# Designing a nanobody against ZO-1

The target was the tight junction protein ZO-1.

Target sequence: GSHMRPSMKLVKFRKGDSVGLRLAGGNDVGIFVAGVLEDSPAAKEGLEEGDQILRVNNVDFTNIIREEAVLFLLDLPKGEEVTILAQKKKAAGGGLWFSDWL

Starting nanobody, numbered sequentially: QVQLQESGGGLVQAGGSLRLSCAASGSISTIISMGWYRQAPGKQREFVAISGIRRHKPAGSVKGRFTISRDNAKNTVYLQMNSLEPEDTAVYYCNVLNRSAKYWGQGTQVTVSA

Here is the predicted structure of the unmutated complex.
Amino acid sequence: GSHMRPSMKLVKFRKGDSVGLRLAGGNDVGIFVAGVLEDSPAAKEGLEEGDQILRVNNVDFTNIIREEAVLFLLDLPKGEEVTILAQKKKAAGGGLWFSDWL
Amino acid sequence: QVQLQESGGGLVQAGGSLRLSCAASGSISTIISMGWYRQAPGKQREFVAISGIRRHKPAGSVKGRFTISRDNAKNTVYLQMNSLEPEDTAVYYCNVLNRSAKYWGQGTQVTVSA
């Protein structure tokens, strides 16, 4: 079976009015956390700026476009459990794109 | 699971139009977005257009020529392709994202002759 590598995080929280995240990256470089709202459930569970998002629930964020990533996070209902597999990165993946706060 | 049925592809002369359709069935109550991608021979699959619950977005490369629309009552997404050019030749894939996973159709061939 698979197990998490040392740089990986599994973050679980319930969505409030928002997921409390801002994204960066693009279609060819991956989806990264550009910001986490202070005191949000995502922040309390350890999601950090610069982390690469690998999966949200069962959706592969390494093979998703930025438009789908945004719609997915915005359209999750309030109260939905959000499970994020993220990987801590030494340097942020460079893209020219940033989302609004989600 | 979500099943997808694509239709509307074919051969058309440059400057012409086609309308693609993709109907979703199965676990349709949790669908977040429906969209279109394409893959030309020897190229990577590229995004064409997406329709969410409240938002529609074409890719920049086809903006103004392709229009996505969605009939939520039929769980069907449409791609109206106008002013077709030979570089639009590709297999077009329907895509559905629900709250759990991403699903793909089998693809429909669009061929634009000069």
């Amino acid at each position: 079976g698979s197990h998490m590598r040392p740089s990986m995080k599994l973050v679980k929280f319930r969505k409030g009015d928002s997921v409390g995240l801002r994204l960066a990256g693009g279609n060819d470089v991956g989806i990264f956390v550009a910001g986490v709202l202070e005191d949000s459930p995502a922040a309390k569970e350890g999601l950090e700026e610069g982390d690469q998002i690998l999966r949200v629930n069962n959706v592969d964020f390494t093979n998703i476009i930025r438009e789908e990533a945004v719609l997915f996070l915005l359209d999750l209902p309030k109260g939905e459990e959000v499970t994020i597999l993220a990987q801590k990165k030494k340097a942020a993946g460079g893209g020219l794109w940033f989302s609004d706060w989600l | 699971q979500v099943q997808l049925q694509e239709s509307g592809g074919g051969l058309v002369q440059a400057g012409g139009s086609l309308r693609l359709s993709c109907a979703a069935s199965g676990s349709i109550s949790t669908i977040i977005s429906m969209g279109w991608y394409r893959q030309a021979p020897g190229k990577q699959r590229e995004f064409v257009a997406i329709s969410g619950i409240r938002r529609h977005k074409p890719a920049g490369s086809v903006k103004g020529r392709f229009t996505i629309s969605r009939d939520n009552a039929k769980n069907t997404v449409y791609l109206q392709m106008n002013s077709l050019e030979p570089e639009d030749t590709a297999v077009y894939y329907c895509n559905v994202l629900n709250r759990s996973a991403k699903y793909w159709g089998q693809g429909t061939q669009v061929t634009v002759s000069a």

All structures and outcomes here are model predictions, and none was checked by experiment.

## 1. Position 33

In the presence of S33L, in CDR1, predicted binding appeared greatly enhanced. Serine had only grazed the target's L71, whereas leucine rested against both L71 and E68 on the same helix. The larger, nonpolar side chain probably filled space that serine left open. Binder R54 also gained hydrogen bonds to the target's D75, although binder L97 and K102 stopped packing against E68. This design became the incumbent, the best so far and the basis for the next round.

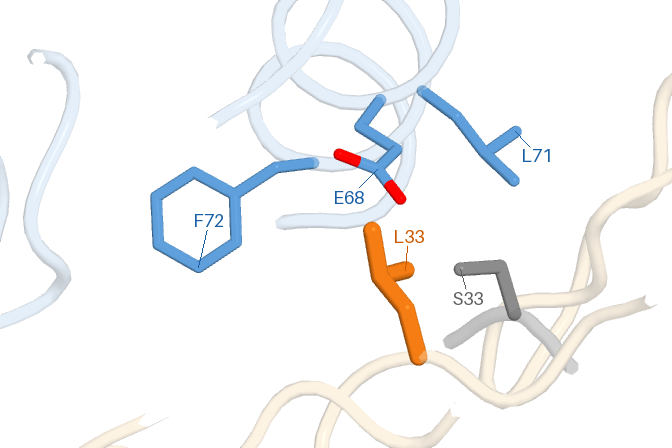
S33L beside target E68, L71 and F72, with the old side chain gray, the new one orange and target residues blue. Only one of the repeated predictions is pictured each time, with dashes for its possible hydrogen bonds; the text counts only contacts that most of the models share.

## 2. Position 102

As far as predicted binding went, K102L in CDR3 was strongly detrimental. Lysine had lain against the target's I64 and formed a salt bridge with E68. Leucine could not be placed with confidence, so its contacts were unknown, but losing the positive charge was a plausible cause. The incumbent stood.

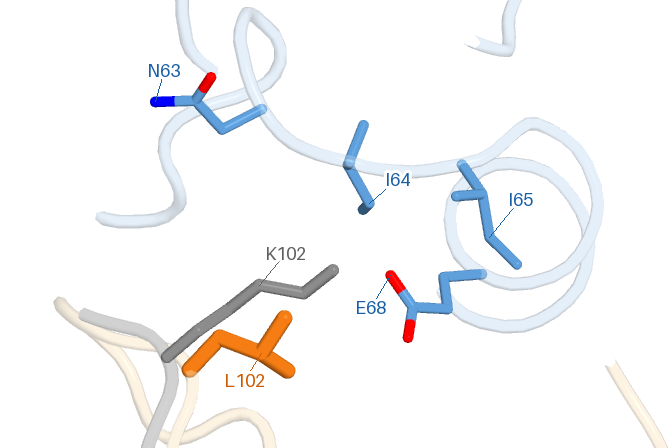
K102L with target N63, I64, I65 and E68.

## 3. Positions 97 and 101

The binder with L97I and A101G, both in CDR3, was predicted to be a much stronger hit than the incumbent. Leucine had touched the target's V59 and I64; isoleucine kept V59 and exchanged I64 for E68 and F72. Alanine had made no stable contact, while glycine brushed target N58 and V59. Binder I32 also gained contacts with target D75, L76 and P77.

Isoleucine's branching may have suited this largely nonpolar patch, and glycine may have let the loop settle closer, but neither could be credited separately. Both were carried forward.

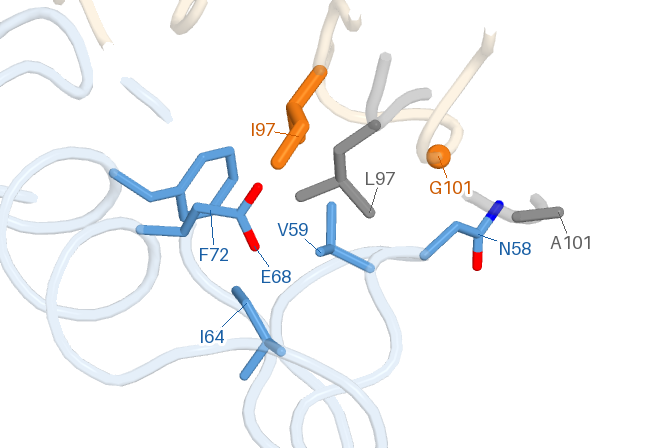
L97I and A101G with target N58, V59, I64, E68 and F72.

## 4. Position 53

With I53T in CDR2, predicted binding appeared diminished. Threonine kept the backbone hydrogen bond to the target's D75 but lost isoleucine's packing against that residue. Neighbouring binder R54 lost its own backbone bond to D75, suggesting that isoleucine had helped seat the loop. The substitution was dropped.

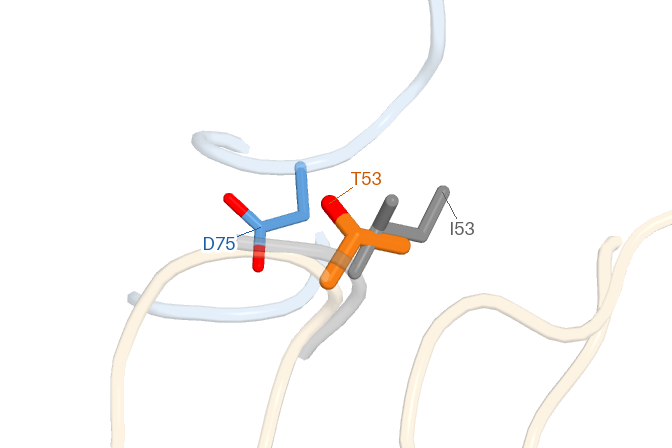
I53T with target D75.

## 5. Positions 33 and 54

Together, L33I in CDR1 and R54P in CDR2 were highly detrimental to predicted binding. Isoleucine touched the same target residues as leucine: E68, L71 and F72. Proline leaned against target D75 but lost arginine's backbone hydrogen bond to it. Having no backbone NH and a rigid ring, proline was the likelier cause, although the round did not isolate it. Neither substitution was kept.

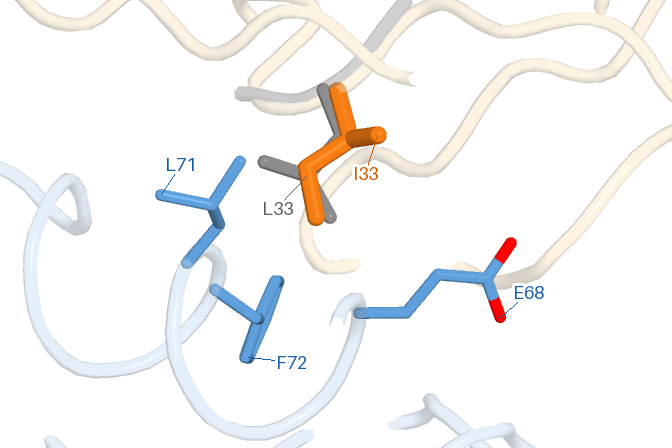
L33I with target E68, L71 and F72.

## 6. Position 50

The binder carrying I50Y in CDR2 was a far weaker predicted hit than the incumbent. Isoleucine had sat against the target's E67, E68 and L71. Tyrosine had no reliable modelled placement, so crowding of the helix by its ring remained a conjecture. Isoleucine stayed.

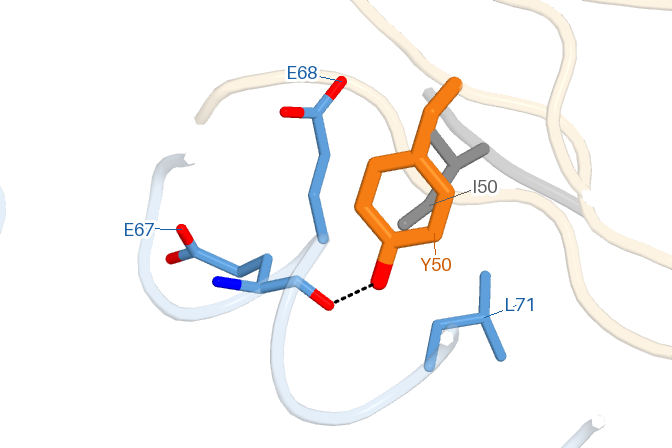
I50Y with target E67, E68 and L71.

## 7. Position 100

In the presence of S100T, in CDR3, modelled binding appeared reduced. Both serine and threonine only skimmed the target's N58, and binder R99 lost contact with target N57. These small changes did not clearly explain the result. Serine was retained.

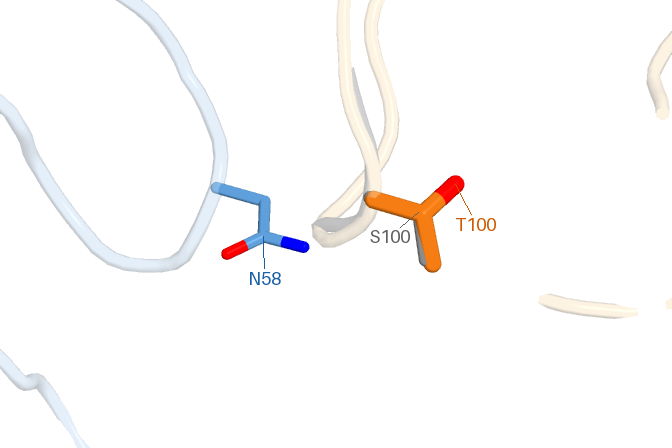
S100T with target N58.

## 8. Positions 95 and 97

For predicted binding, the CDR3 pair N95S and I97R was very harmful. Position 95 made only marginal contact with the target's E68, before and after. Arginine at 97 gave up isoleucine's contacts with target V59 and F72, instead touching I64, hydrogen-bonding to the N63 backbone and forming a salt bridge with E68. Binder I32 also came away from target D75, L76 and P77.

The new polar bonds apparently did not repay the lost packing, though N95S may have contributed. Both substitutions were discarded.

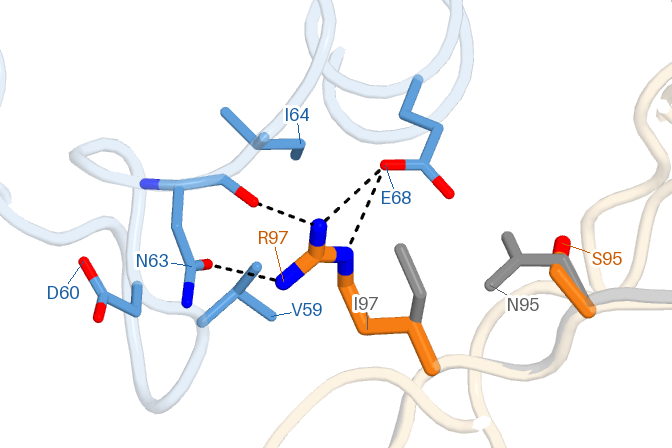
I97R and N95S with target V59, D60, N63, I64 and E68, the old binder laid onto the new pose.

## 9. Position 102

The K102T binder was expected to be a much weaker hit than the incumbent. Threonine lost lysine's salt bridge with the target's E68 and made only a glancing contact with V59. Polar and nonpolar replacements had now both fared poorly, pointing to a need for charge and reach. Lysine stayed.

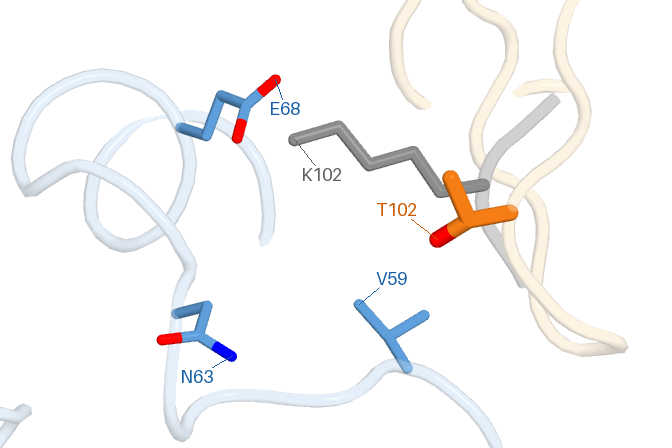
K102T with target V59, N63 and E68.

## 10. Positions 32 and 53

With I32Y in CDR1 and I53T in CDR2, predicted binding appeared weakened. Isoleucine at 32 had touched the target's F72, D75, L76 and P77; tyrosine kept only F72 and added V59. Threonine at 53 traded packing against target D75 for an extra hydrogen bond to it. Binder R55 lost its salt bridge with D75, and binder I97 lost contact with F72.

Since I53T alone had already lowered the prediction, tyrosine's share was unclear. The incumbent stood.

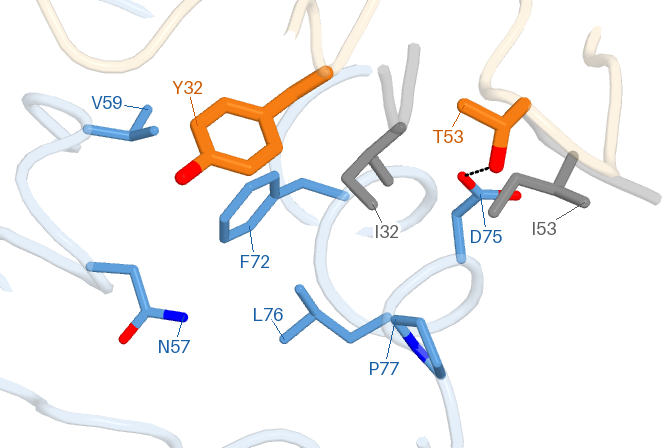
I32Y and I53T with target N57, V59, F72, D75, L76 and P77.

## 11. Position 102

As far as predicted binding went, K102R was beneficial. Arginine preserved the salt bridge with the target's E68 and added a hydrogen bond to the N63 backbone, although binder I97 lost contact with E68. The broad guanidinium group probably helped by serving both partners at once. This design became the incumbent.

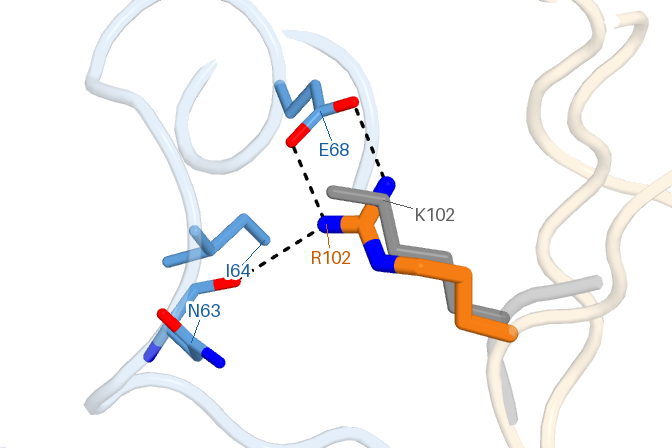
K102R with target N63, I64 and E68.

## 12. Position 55

The binder with R55W in CDR2 was a far weaker hit than the incumbent in the prediction. Arginine had lain along the target's L74 and formed a salt bridge with D75; tryptophan touched L71 instead. Binder R54 also lost its backbone bond to D75. An aromatic contact seemed a poor exchange for charge pairing at this acidic spot, and arginine stayed.

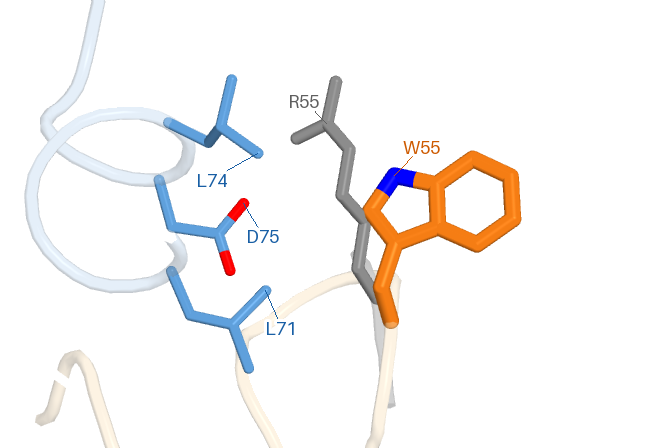
R55W with target L71, L74 and D75.

## 13. Position 32

In the presence of I32Y alone, predicted binding appeared sharply diminished. Tyrosine kept the target's F72 and L76 and hydrogen-bonded to E80, but lost D75. Binder I97 lost contact with F72, as in round 10, and binder R99 lost its backbone bond to target N58. The bulky ring may have unsettled neighbouring contacts, so isoleucine was retained.

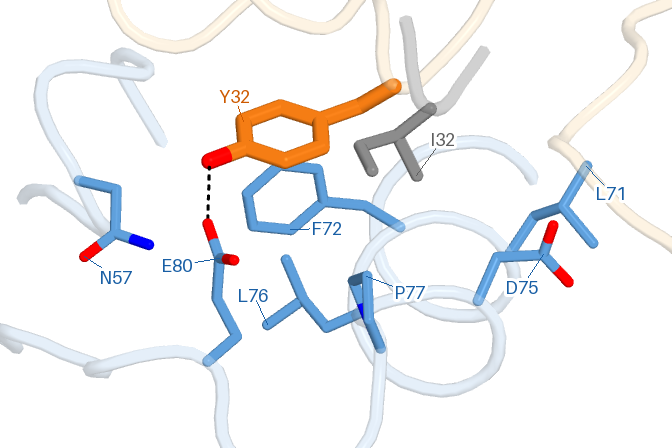
I32Y with target N57, L71, F72, D75, L76, P77 and E80.

## 14. Position 53

For modelled binding, I53Y was detrimental. Like threonine, tyrosine kept the backbone hydrogen bond to the target's D75 without packing against it. Binder R54 lost both its backbone bond and its salt bridge to D75. With smaller and larger replacements both faring worse, isoleucine's nonpolar shape seemed to matter, and it stayed.

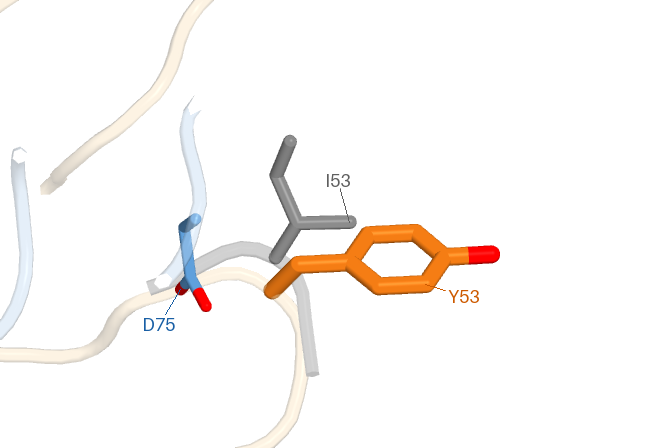
I53Y with target D75.

## 15. Position 99

The binder with R99M in CDR3 was predicted to be a hit comparable to the incumbent. Arginine had touched the target's N57, formed a salt bridge with E80 and hydrogen-bonded to the E81 backbone. Methionine lay against target L76 and E80 instead, keeping the backbone bond to N58, while binder S100 lost its bond to N58. The new packing may have offset the lost polar contacts. The incumbent stood.

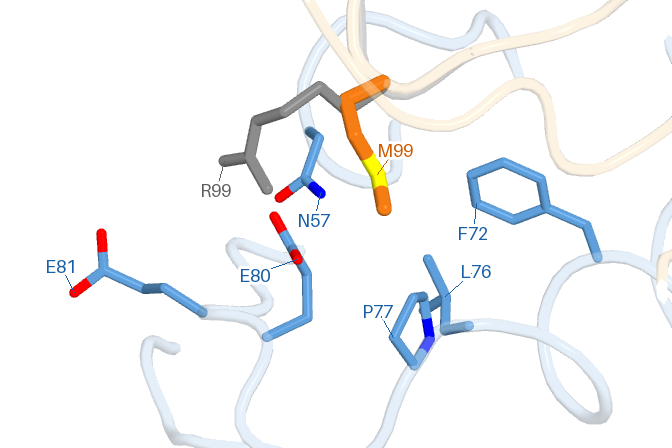
R99M with target N57, F72, L76, P77, E80 and E81.

## 16. Position 98

With N98Y in CDR3, predicted binding appeared greatly reduced. Asparagine had lightly touched the target's V59 and F72, and tyrosine only V59. Binder R99 lost contact with target N57, and binder S100 its bond to N58. R99M had tolerated those same losses, so the contacts did not explain the drop. Asparagine stayed.

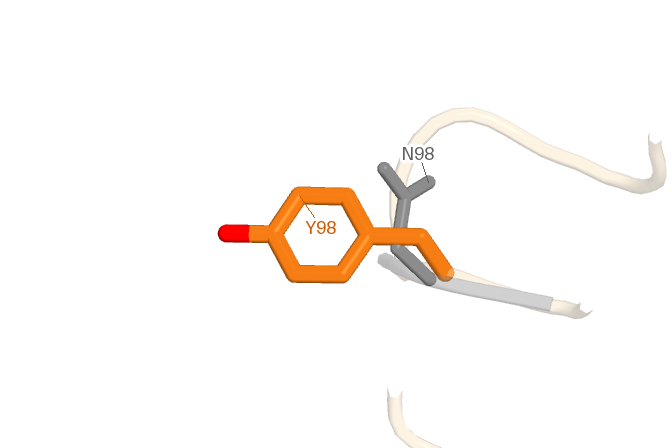
N98Y, with no target residue near enough to be drawn.

## What the predictions favored

The best design came from round 11 and carried S33L, L97I, A101G and K102R. It had a confidently modelled interface and was predicted to bind far better than the starting nanobody.

Final sequence: QVQLQESGGGLVQAGGSLRLSCAASGSISTIILMGWYRQAPGKQREFVAISGIRRHKPAGSVKGRFTISRDNAKNTVYLQMNSLEPEDTAVYYCNVINRSGRYWGQGTQVTVSA

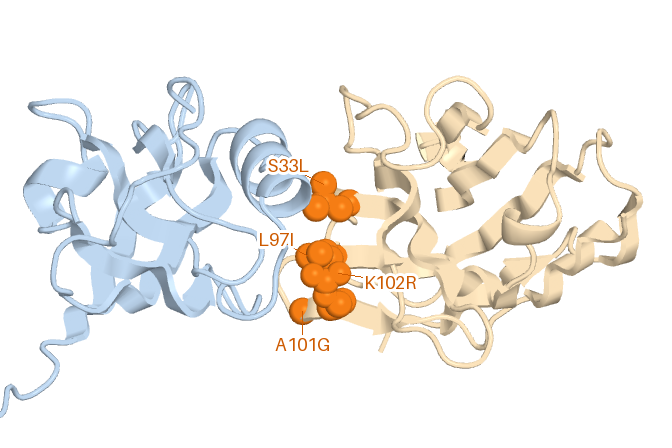
The final complex, with the target pale blue, the binder pale orange and side chains differing from the start as orange spheres.

The predictions favored branched aliphatic side chains at binder I32, L33, I50 and I97, covering the target's helix at E68, L71 and F72 and the adjoining V59 and L76. Positive charge was favored beside that patch: binder R102 paired with target E68 while reaching the N63 backbone, and binder R55 paired with target D75. Binder I53 and R54 held D75 through their backbones and side chains. In the framework, Y37 hydrogen-bonded to target E68 and F47 touched I65, though neither was varied. Position 99 accepted arginine or methionine, both keeping the backbone bond to target N58.

The predictions disfavored aromatic replacements at binder positions 32, 50, 53, 55 and 98, threonine at 53 or 100, and uncharged residues at 102. Proline at 54 and arginine at 97 also looked unfavorable, although each was tried only alongside another substitution.